# Tuning a nanobody against a DUF3015 domain-containing protein

Target, from a Bdellovibrionales bacterium (possibly one domain of the full protein): MLGRIAVILCLSFSSSSWGQDFSCGLIMGLGPGLKLIHFQNQKVSGAKDFAFARSSVLLTRQMSSNLADDLDVLVHRAGGQNAYATGVMKEMAGQFQVLAKDEKKAYTLGGWKEIISDQGERLETIAGQYQELLNFVCAAPIKPEQGQCWGYWPRQAQ

Starting nanobody (VHH): QVQLQESGGGLVQAGGSLRLSCAASGNIFSGNTMGWYRQAPGKEREFVAGITSRRAANYADSVKGRFTISRDNAKNTVYLQMNSLKPEDTAVYYCAVLQVIDVWDVEMYMYWGQGTQVTVSS

The site centres on a target helix that includes Ala127 through Ala140. The binder's CDR2 meets target Glu132, Asn135 and Phe136, while its framework sits by target Ala139. CDR3 covers this helix, a second helical stretch carrying target Met28, Lys35 and His38, and the target's C-terminal tail. Numbering is sequential along each chain and follows no antibody scheme.

Every structure and binding effect described here is a computational prediction, not a measurement. Each candidate is compared with the parent sequence, meaning the best design up to that point.

## 1. Positions 54 and 103

The changes are arginine 54 to histidine in CDR2 and valine 103 to threonine in CDR3. Arg54 rests against target Glu132, and Val103 against target Tyr130, Gln131 and Leu134.

The modelled interaction gets weaker, and no reliable pose emerges. A hydroxyl may suit the largely nonpolar patch under Val103 poorly, but either change could be responsible.

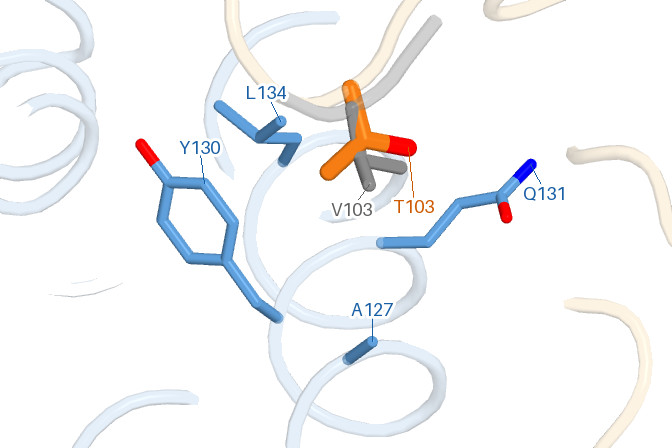
Valine 103 to threonine beside target Tyr130, Gln131 and Leu134, with the old side chain gray, the new one orange and target residues blue. Only one of the repeated predictions is pictured each time, with dashes for its possible hydrogen bonds; some don't hold up in repeat predictions, and the text doesn't count them.

## 2. Positions 105 and 106

This candidate makes two CDR3 changes, aspartate 105 to alanine and valine 106 to leucine. Asp105 forms a salt bridge with target Lys35, while Val106 touches target Met28 and Leu134.

The modelled interface deteriorates sharply, and the binder cannot be placed with confidence. Alanine cannot keep the salt bridge, a plausible cost, though the larger leucine may also crowd its site.

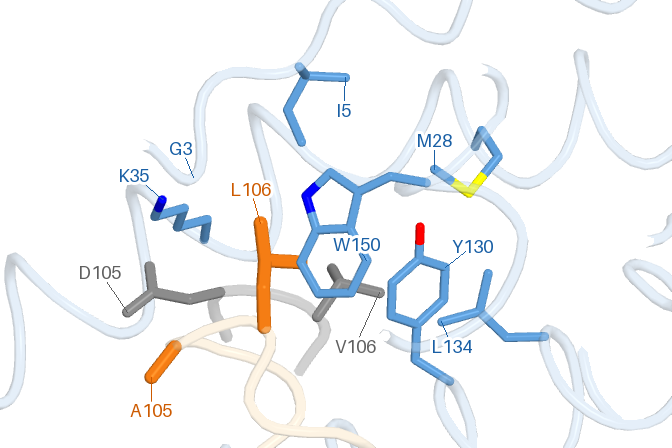
Aspartate 105 to alanine and valine 106 to leucine, near target Met28, Lys35 and Leu134.

## 3. Positions 54 and 109

Arginine 54 to tyrosine is paired with tyrosine 109 to phenylalanine. Arg54 contacts target Glu132, and Tyr109 in CDR3 lies on target Arg155 and Ala157.

By the score, the pair is inferior. Without a dependable pose, the contacts cannot tell us why.

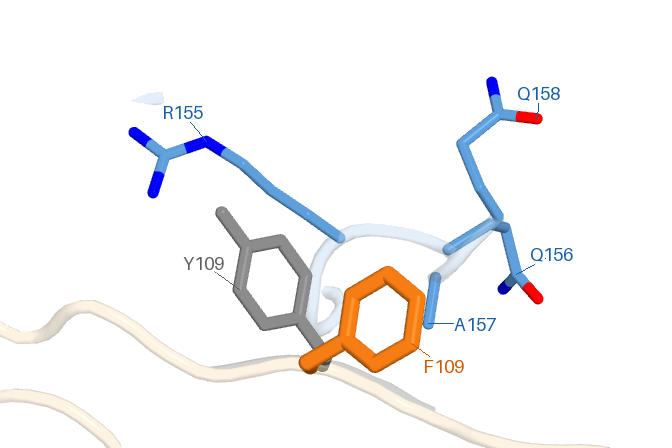
Tyrosine 109 to phenylalanine, overlaid on the parent's pose near target Arg155 and Ala157.

## 4. Position 98

The single change is leucine 98 to tyrosine, at the start of CDR3, where Leu98 touches target Cys138, Ala139 and Pro154.

The modelled interaction is about as strong as before, so the parent sequence stays. Tyr98 trades target Pro154 for Ile142. Binder Val106 gains target Tyr152, while binder Phe47 loses target Ala139, and these exchanges may cancel out.

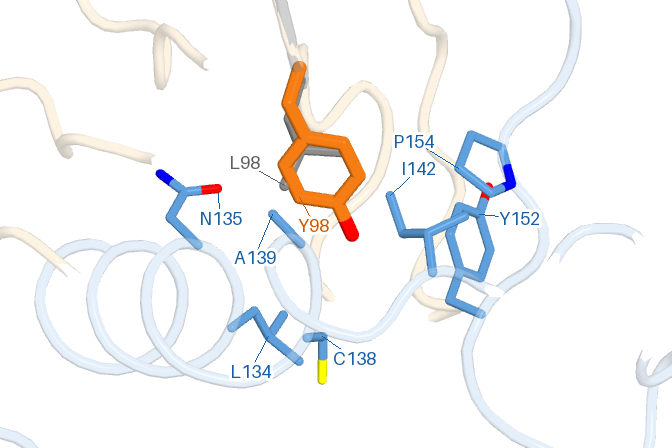
Leucine 98 to tyrosine among target Cys138, Ala139, Ile142 and Pro154.

## 5. Positions 56 and 108

Here alanine 56 to lysine accompanies methionine 108 to glutamate. Ala56 in CDR2 nestles against target Tyr84 and Phe136. Met108 in CDR3 touches target Cys138 and Pro154 and shares a backbone hydrogen bond with target Arg155.

The result is a weaker modelled interaction with an uncertain pose. Both changes put charge against mostly nonpolar surfaces, so either could be costly.

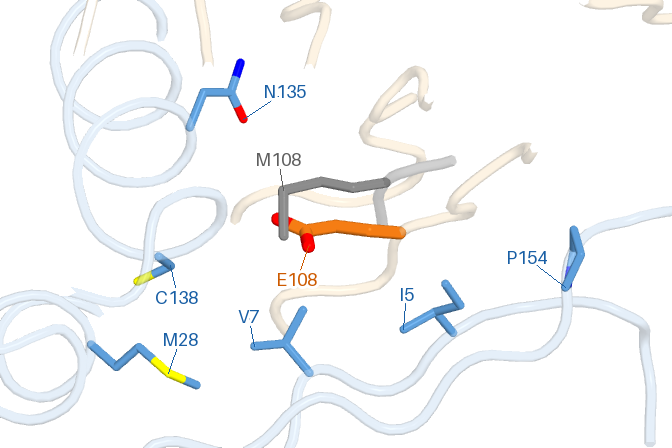
Methionine 108 to glutamate near target Met28, Cys138 and Pro154.

## 6. Positions 33 and 54

The changes are threonine 33 to glycine, in CDR1, and arginine 54 to glutamate. The old residues contact target Asn135 and Glu132, respectively.

The candidate is level with the parent by the score and is not kept. Gly33 only grazes target Asn135, and Glu54 still touches target Glu132 despite their like charges. A new hydrogen bond from the binder's Gly31 backbone to target Gln131 may offset packing lost in CDR3.

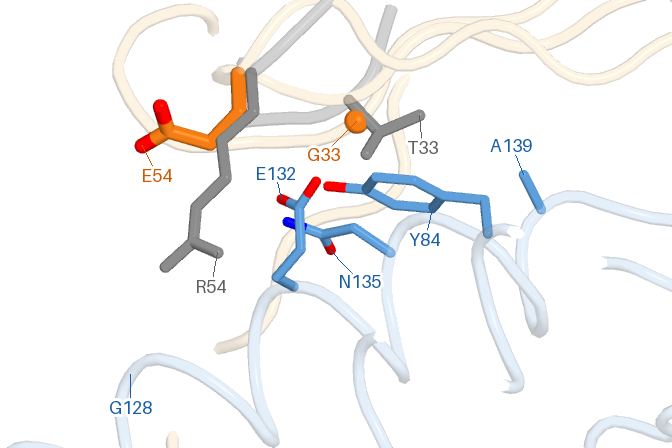
Threonine 33 to glycine and arginine 54 to glutamate, with target Glu132 and Asn135.

## 7. Positions 98 and 111

Leucine 98 to phenylalanine comes with tyrosine 111 to isoleucine. Leu98 sits on target Cys138, Ala139 and Pro154, and Tyr111, at the end of CDR3, on target Ala157.

The modelled interface improves, and this becomes the parent sequence. Phe98 covers target Asn135, Cys138 and Ala139, while Ile111 makes no lasting contact. The pose shifts: binder Asn58 gains a hydrogen bond to the target's Phe136 backbone, and binder Met108 and Tyr109 release target Arg155. The ring may seat the binder better on the helix, but neither change is tested alone.

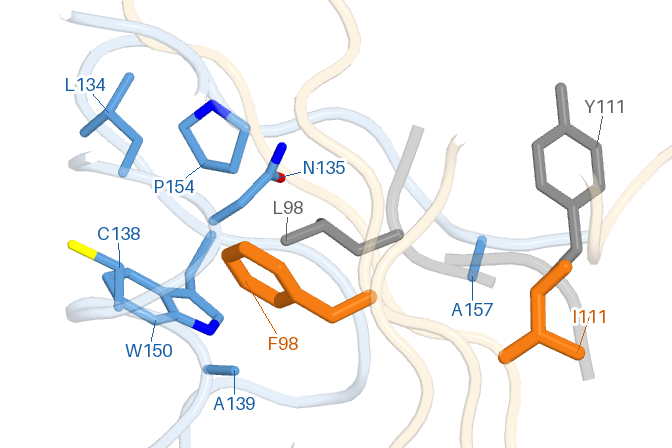
Leucine 98 to phenylalanine and tyrosine 111 to isoleucine, with target Asn135, Cys138, Ala139 and Ala157.

## 8. Position 109

This candidate changes tyrosine 109 to threonine. In the current parent, Tyr109 only brushes target Gln156.

The modelled interaction is essentially unchanged, and tyrosine stays. Thr109 has no consistent partner, suggesting that the position now contributes little.

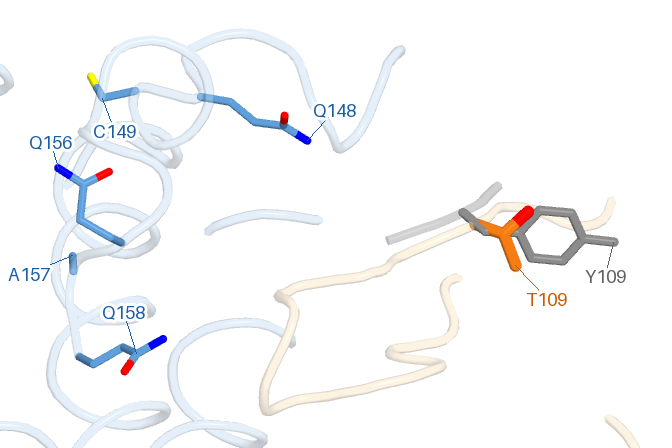
Tyrosine 109 to threonine near target Gln156 and Ala157.

## 9. Position 110

The change is methionine 110 to histidine, in CDR3. Met110 has only a glancing contact with target Cys149.

The modelled interaction gets stronger, and the change is carried forward. His110 hydrogen-bonds to the target's Ala139 backbone, which probably turns a loosely used position into an anchor near the helix end.

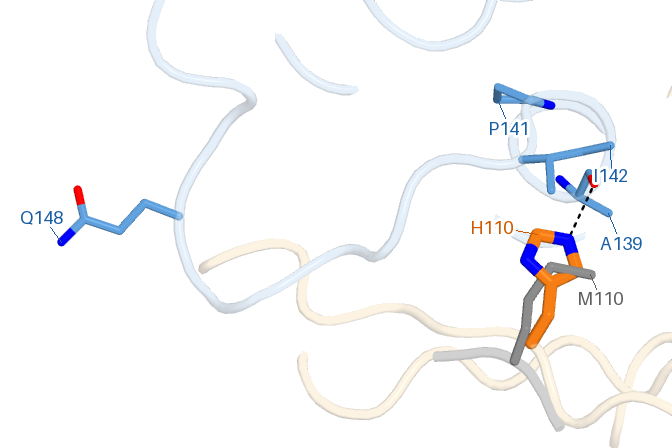
Methionine 110 to histidine beside target Ala139 and Ile142.

## 10. Positions 58 and 98

Asparagine 58 to histidine is combined with phenylalanine 98 to isoleucine. Asn58 in CDR2 leans on target Phe136 and hydrogen-bonds to its backbone, while Phe98 covers target Asn135, Cys138 and Ala139.

This candidate is far inferior by the score and has no trustworthy pose. Histidine may disrupt the hydrogen bond, or branched isoleucine may be a poor substitute for a flat ring.

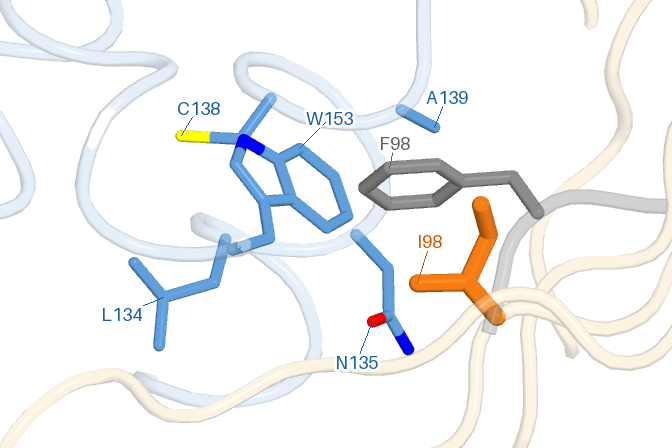
Phenylalanine 98 to isoleucine near target Asn135, Cys138 and Ala139.

## 11. Positions 53 and 104

The changes are serine 53 to aspartate in CDR2 and tryptophan 104 to tyrosine in CDR3. Ser53 has no stable partner, whereas Trp104 touches target Leu34, Lys35, His38, Phe39 and Ala127.

The pair is superior by the score, and both enter the parent sequence. Tyr104 gives up target Phe39 and Ala127 but keeps the rest and adds a hydrogen bond to target His38. That bond is a plausible explanation, although Asp53, still without a partner, could act indirectly.

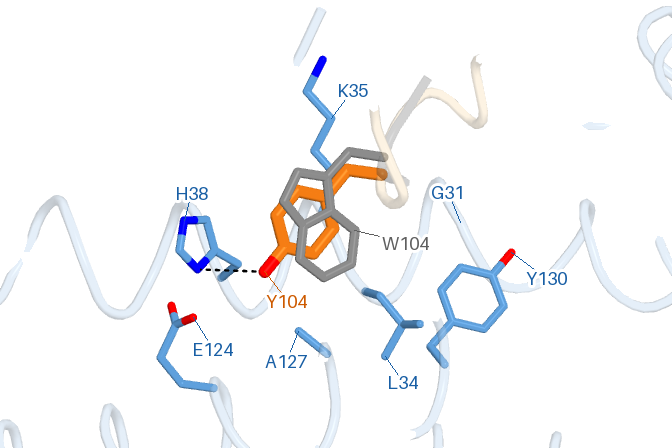
Tryptophan 104 to tyrosine beside target Leu34, Lys35 and His38.

## 12. Position 54

Arginine 54 to serine is tried alone. In this parent, Arg54 both touches target Glu132 and forms a salt bridge with it.

The modelled interaction holds about steady, and arginine is retained. Ser54 hydrogen-bonds to the same glutamate, perhaps compensating for the bridge, while binder Val106 loses target Leu134.

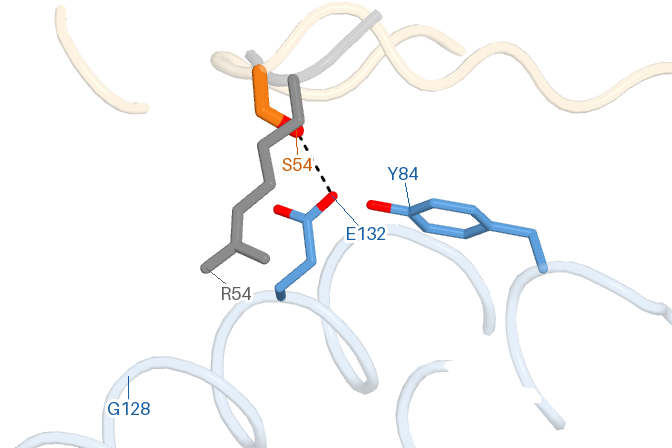
Arginine 54 to serine next to target Glu132.

## 13. Position 98

The change is phenylalanine 98 to proline, replacing the ring that lies over target Asn135, Cys138 and Ala139.

The modelled interaction gets much weaker, with no convincing pose. Proline offers less packing surface and lacks a backbone NH, so it may also distort the base of CDR3.

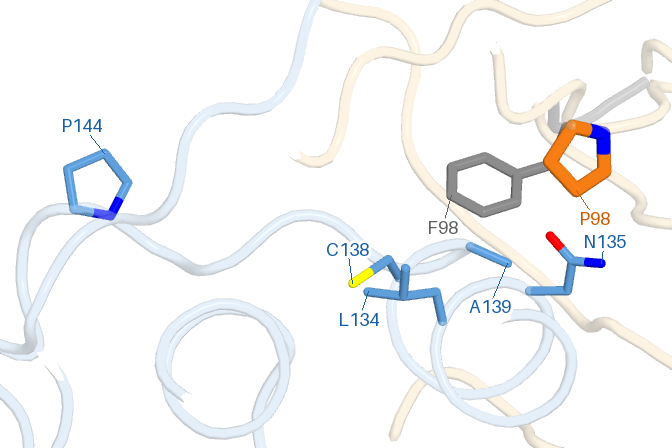
Phenylalanine 98 to proline near target Asn135, Cys138 and Ala139.

## 14. Position 98

This time it is phenylalanine 98 to tryptophan, at the same patch of target Asn135, Cys138 and Ala139.

The modelled interface deteriorates greatly. Yet Trp98 keeps those partners, both it and binder Met108 reach target Pro154, and binder Trp112 hydrogen-bonds to target Gln156. The contacts do not explain the loss, though the larger ring may strain the fit.

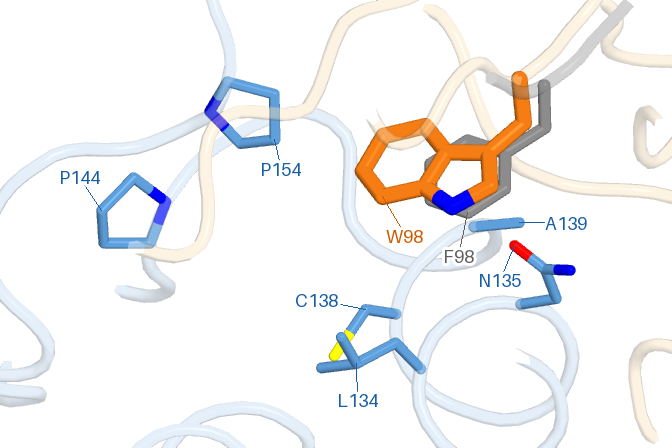
Phenylalanine 98 to tryptophan with target Asn135, Cys138, Ala139 and Pro154.

## 15. Positions 52 and 56

CDR2 receives threonine 52 to valine and alanine 56 to valine. Thr52 hydrogen-bonds to target Glu132 and also touches target Asn135 and Phe136. Ala56 meets target Tyr84 and Phe136.

A much weaker modelled interaction follows. Val52 loses target Glu132 entirely, while Val56 keeps its neighbours. The missing hydroxyl is a likely cause, but extra bulk at 56 cannot be excluded.

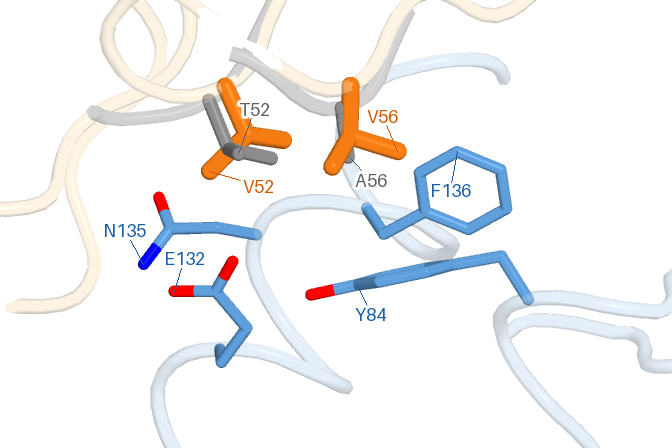
Threonine 52 to valine and alanine 56 to valine, with target Tyr84, Glu132 and Phe136.

## 16. Positions 105 and 109

Aspartate 105 to glutamate is paired with tyrosine 109 to threonine. Asp105 forms the salt bridge to target Lys35, and Tyr109 has no persistent contact.

By the score there is little difference, so neither is adopted. Glu105 keeps the bridge, Thr109 stays unengaged, and binder Val103 loses target Leu134. Charge seems to matter more than length at 105.

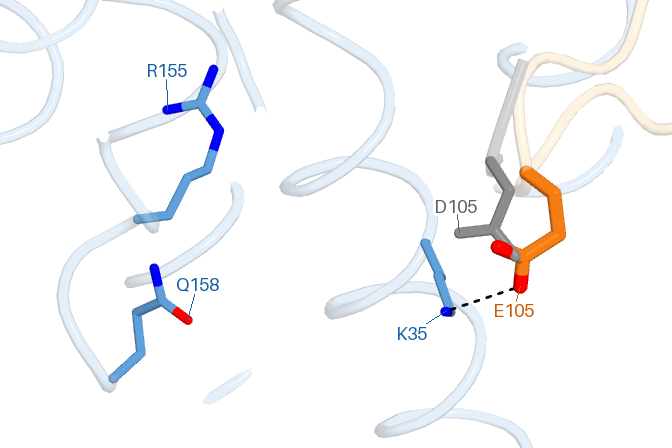
Aspartate 105 to glutamate beside target Lys35.

## The resulting design

Candidate 11 is the best overall: QVQLQESGGGLVQAGGSLRLSCAASGNIFSGNTMGWYRQAPGKEREFVAGITDRRAANYADSVKGRFTISRDNAKNTVYLQMNSLKPEDTAVYYCAVFQVIDVYDVEMYHIWGQGTQVTVSS

It carries Asp53, Phe98, Tyr104, His110 and Ile111. It is far superior to the start by the score, with moderate confidence in its predicted interface.

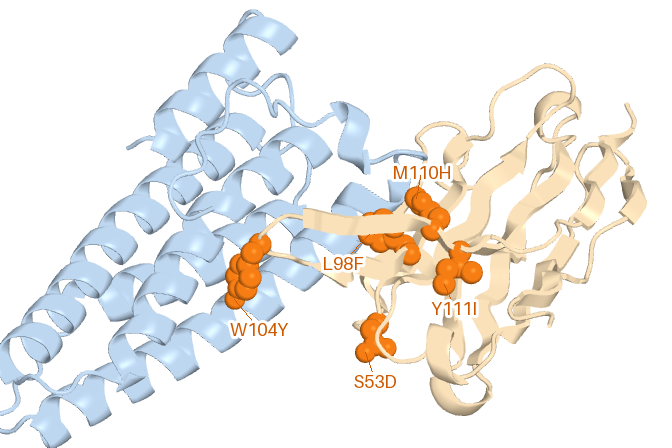
The final complex, with the target pale blue, the binder pale orange and side chains that differ from the start as orange spheres.

## What the predictions favor

The predictions favor a binder seated on the target's Glu132 to Ala139 helical face, with no steady hold needed on the tail. Phenylalanine is the preferred residue at binder position 98, and histidine at 110 supplies a hydrogen bond to the target backbone. Facing target Lys35 and His38, the favored design has an acidic residue at 105 and tyrosine at 104.

Paired changes suggest, less firmly, keeping the binder's hydrogen-bonding Thr52 and Asn58, small Ala56, and nonpolar Val103, Val106 and Met108. Position 54 tolerates serine, and 109 tolerates threonine.

The clearest things to avoid are proline and tryptophan at 98. The predictions also disfavor the combinations that put charge at 56 and 108, remove the hydroxyl at 52, or remove the charge at 105.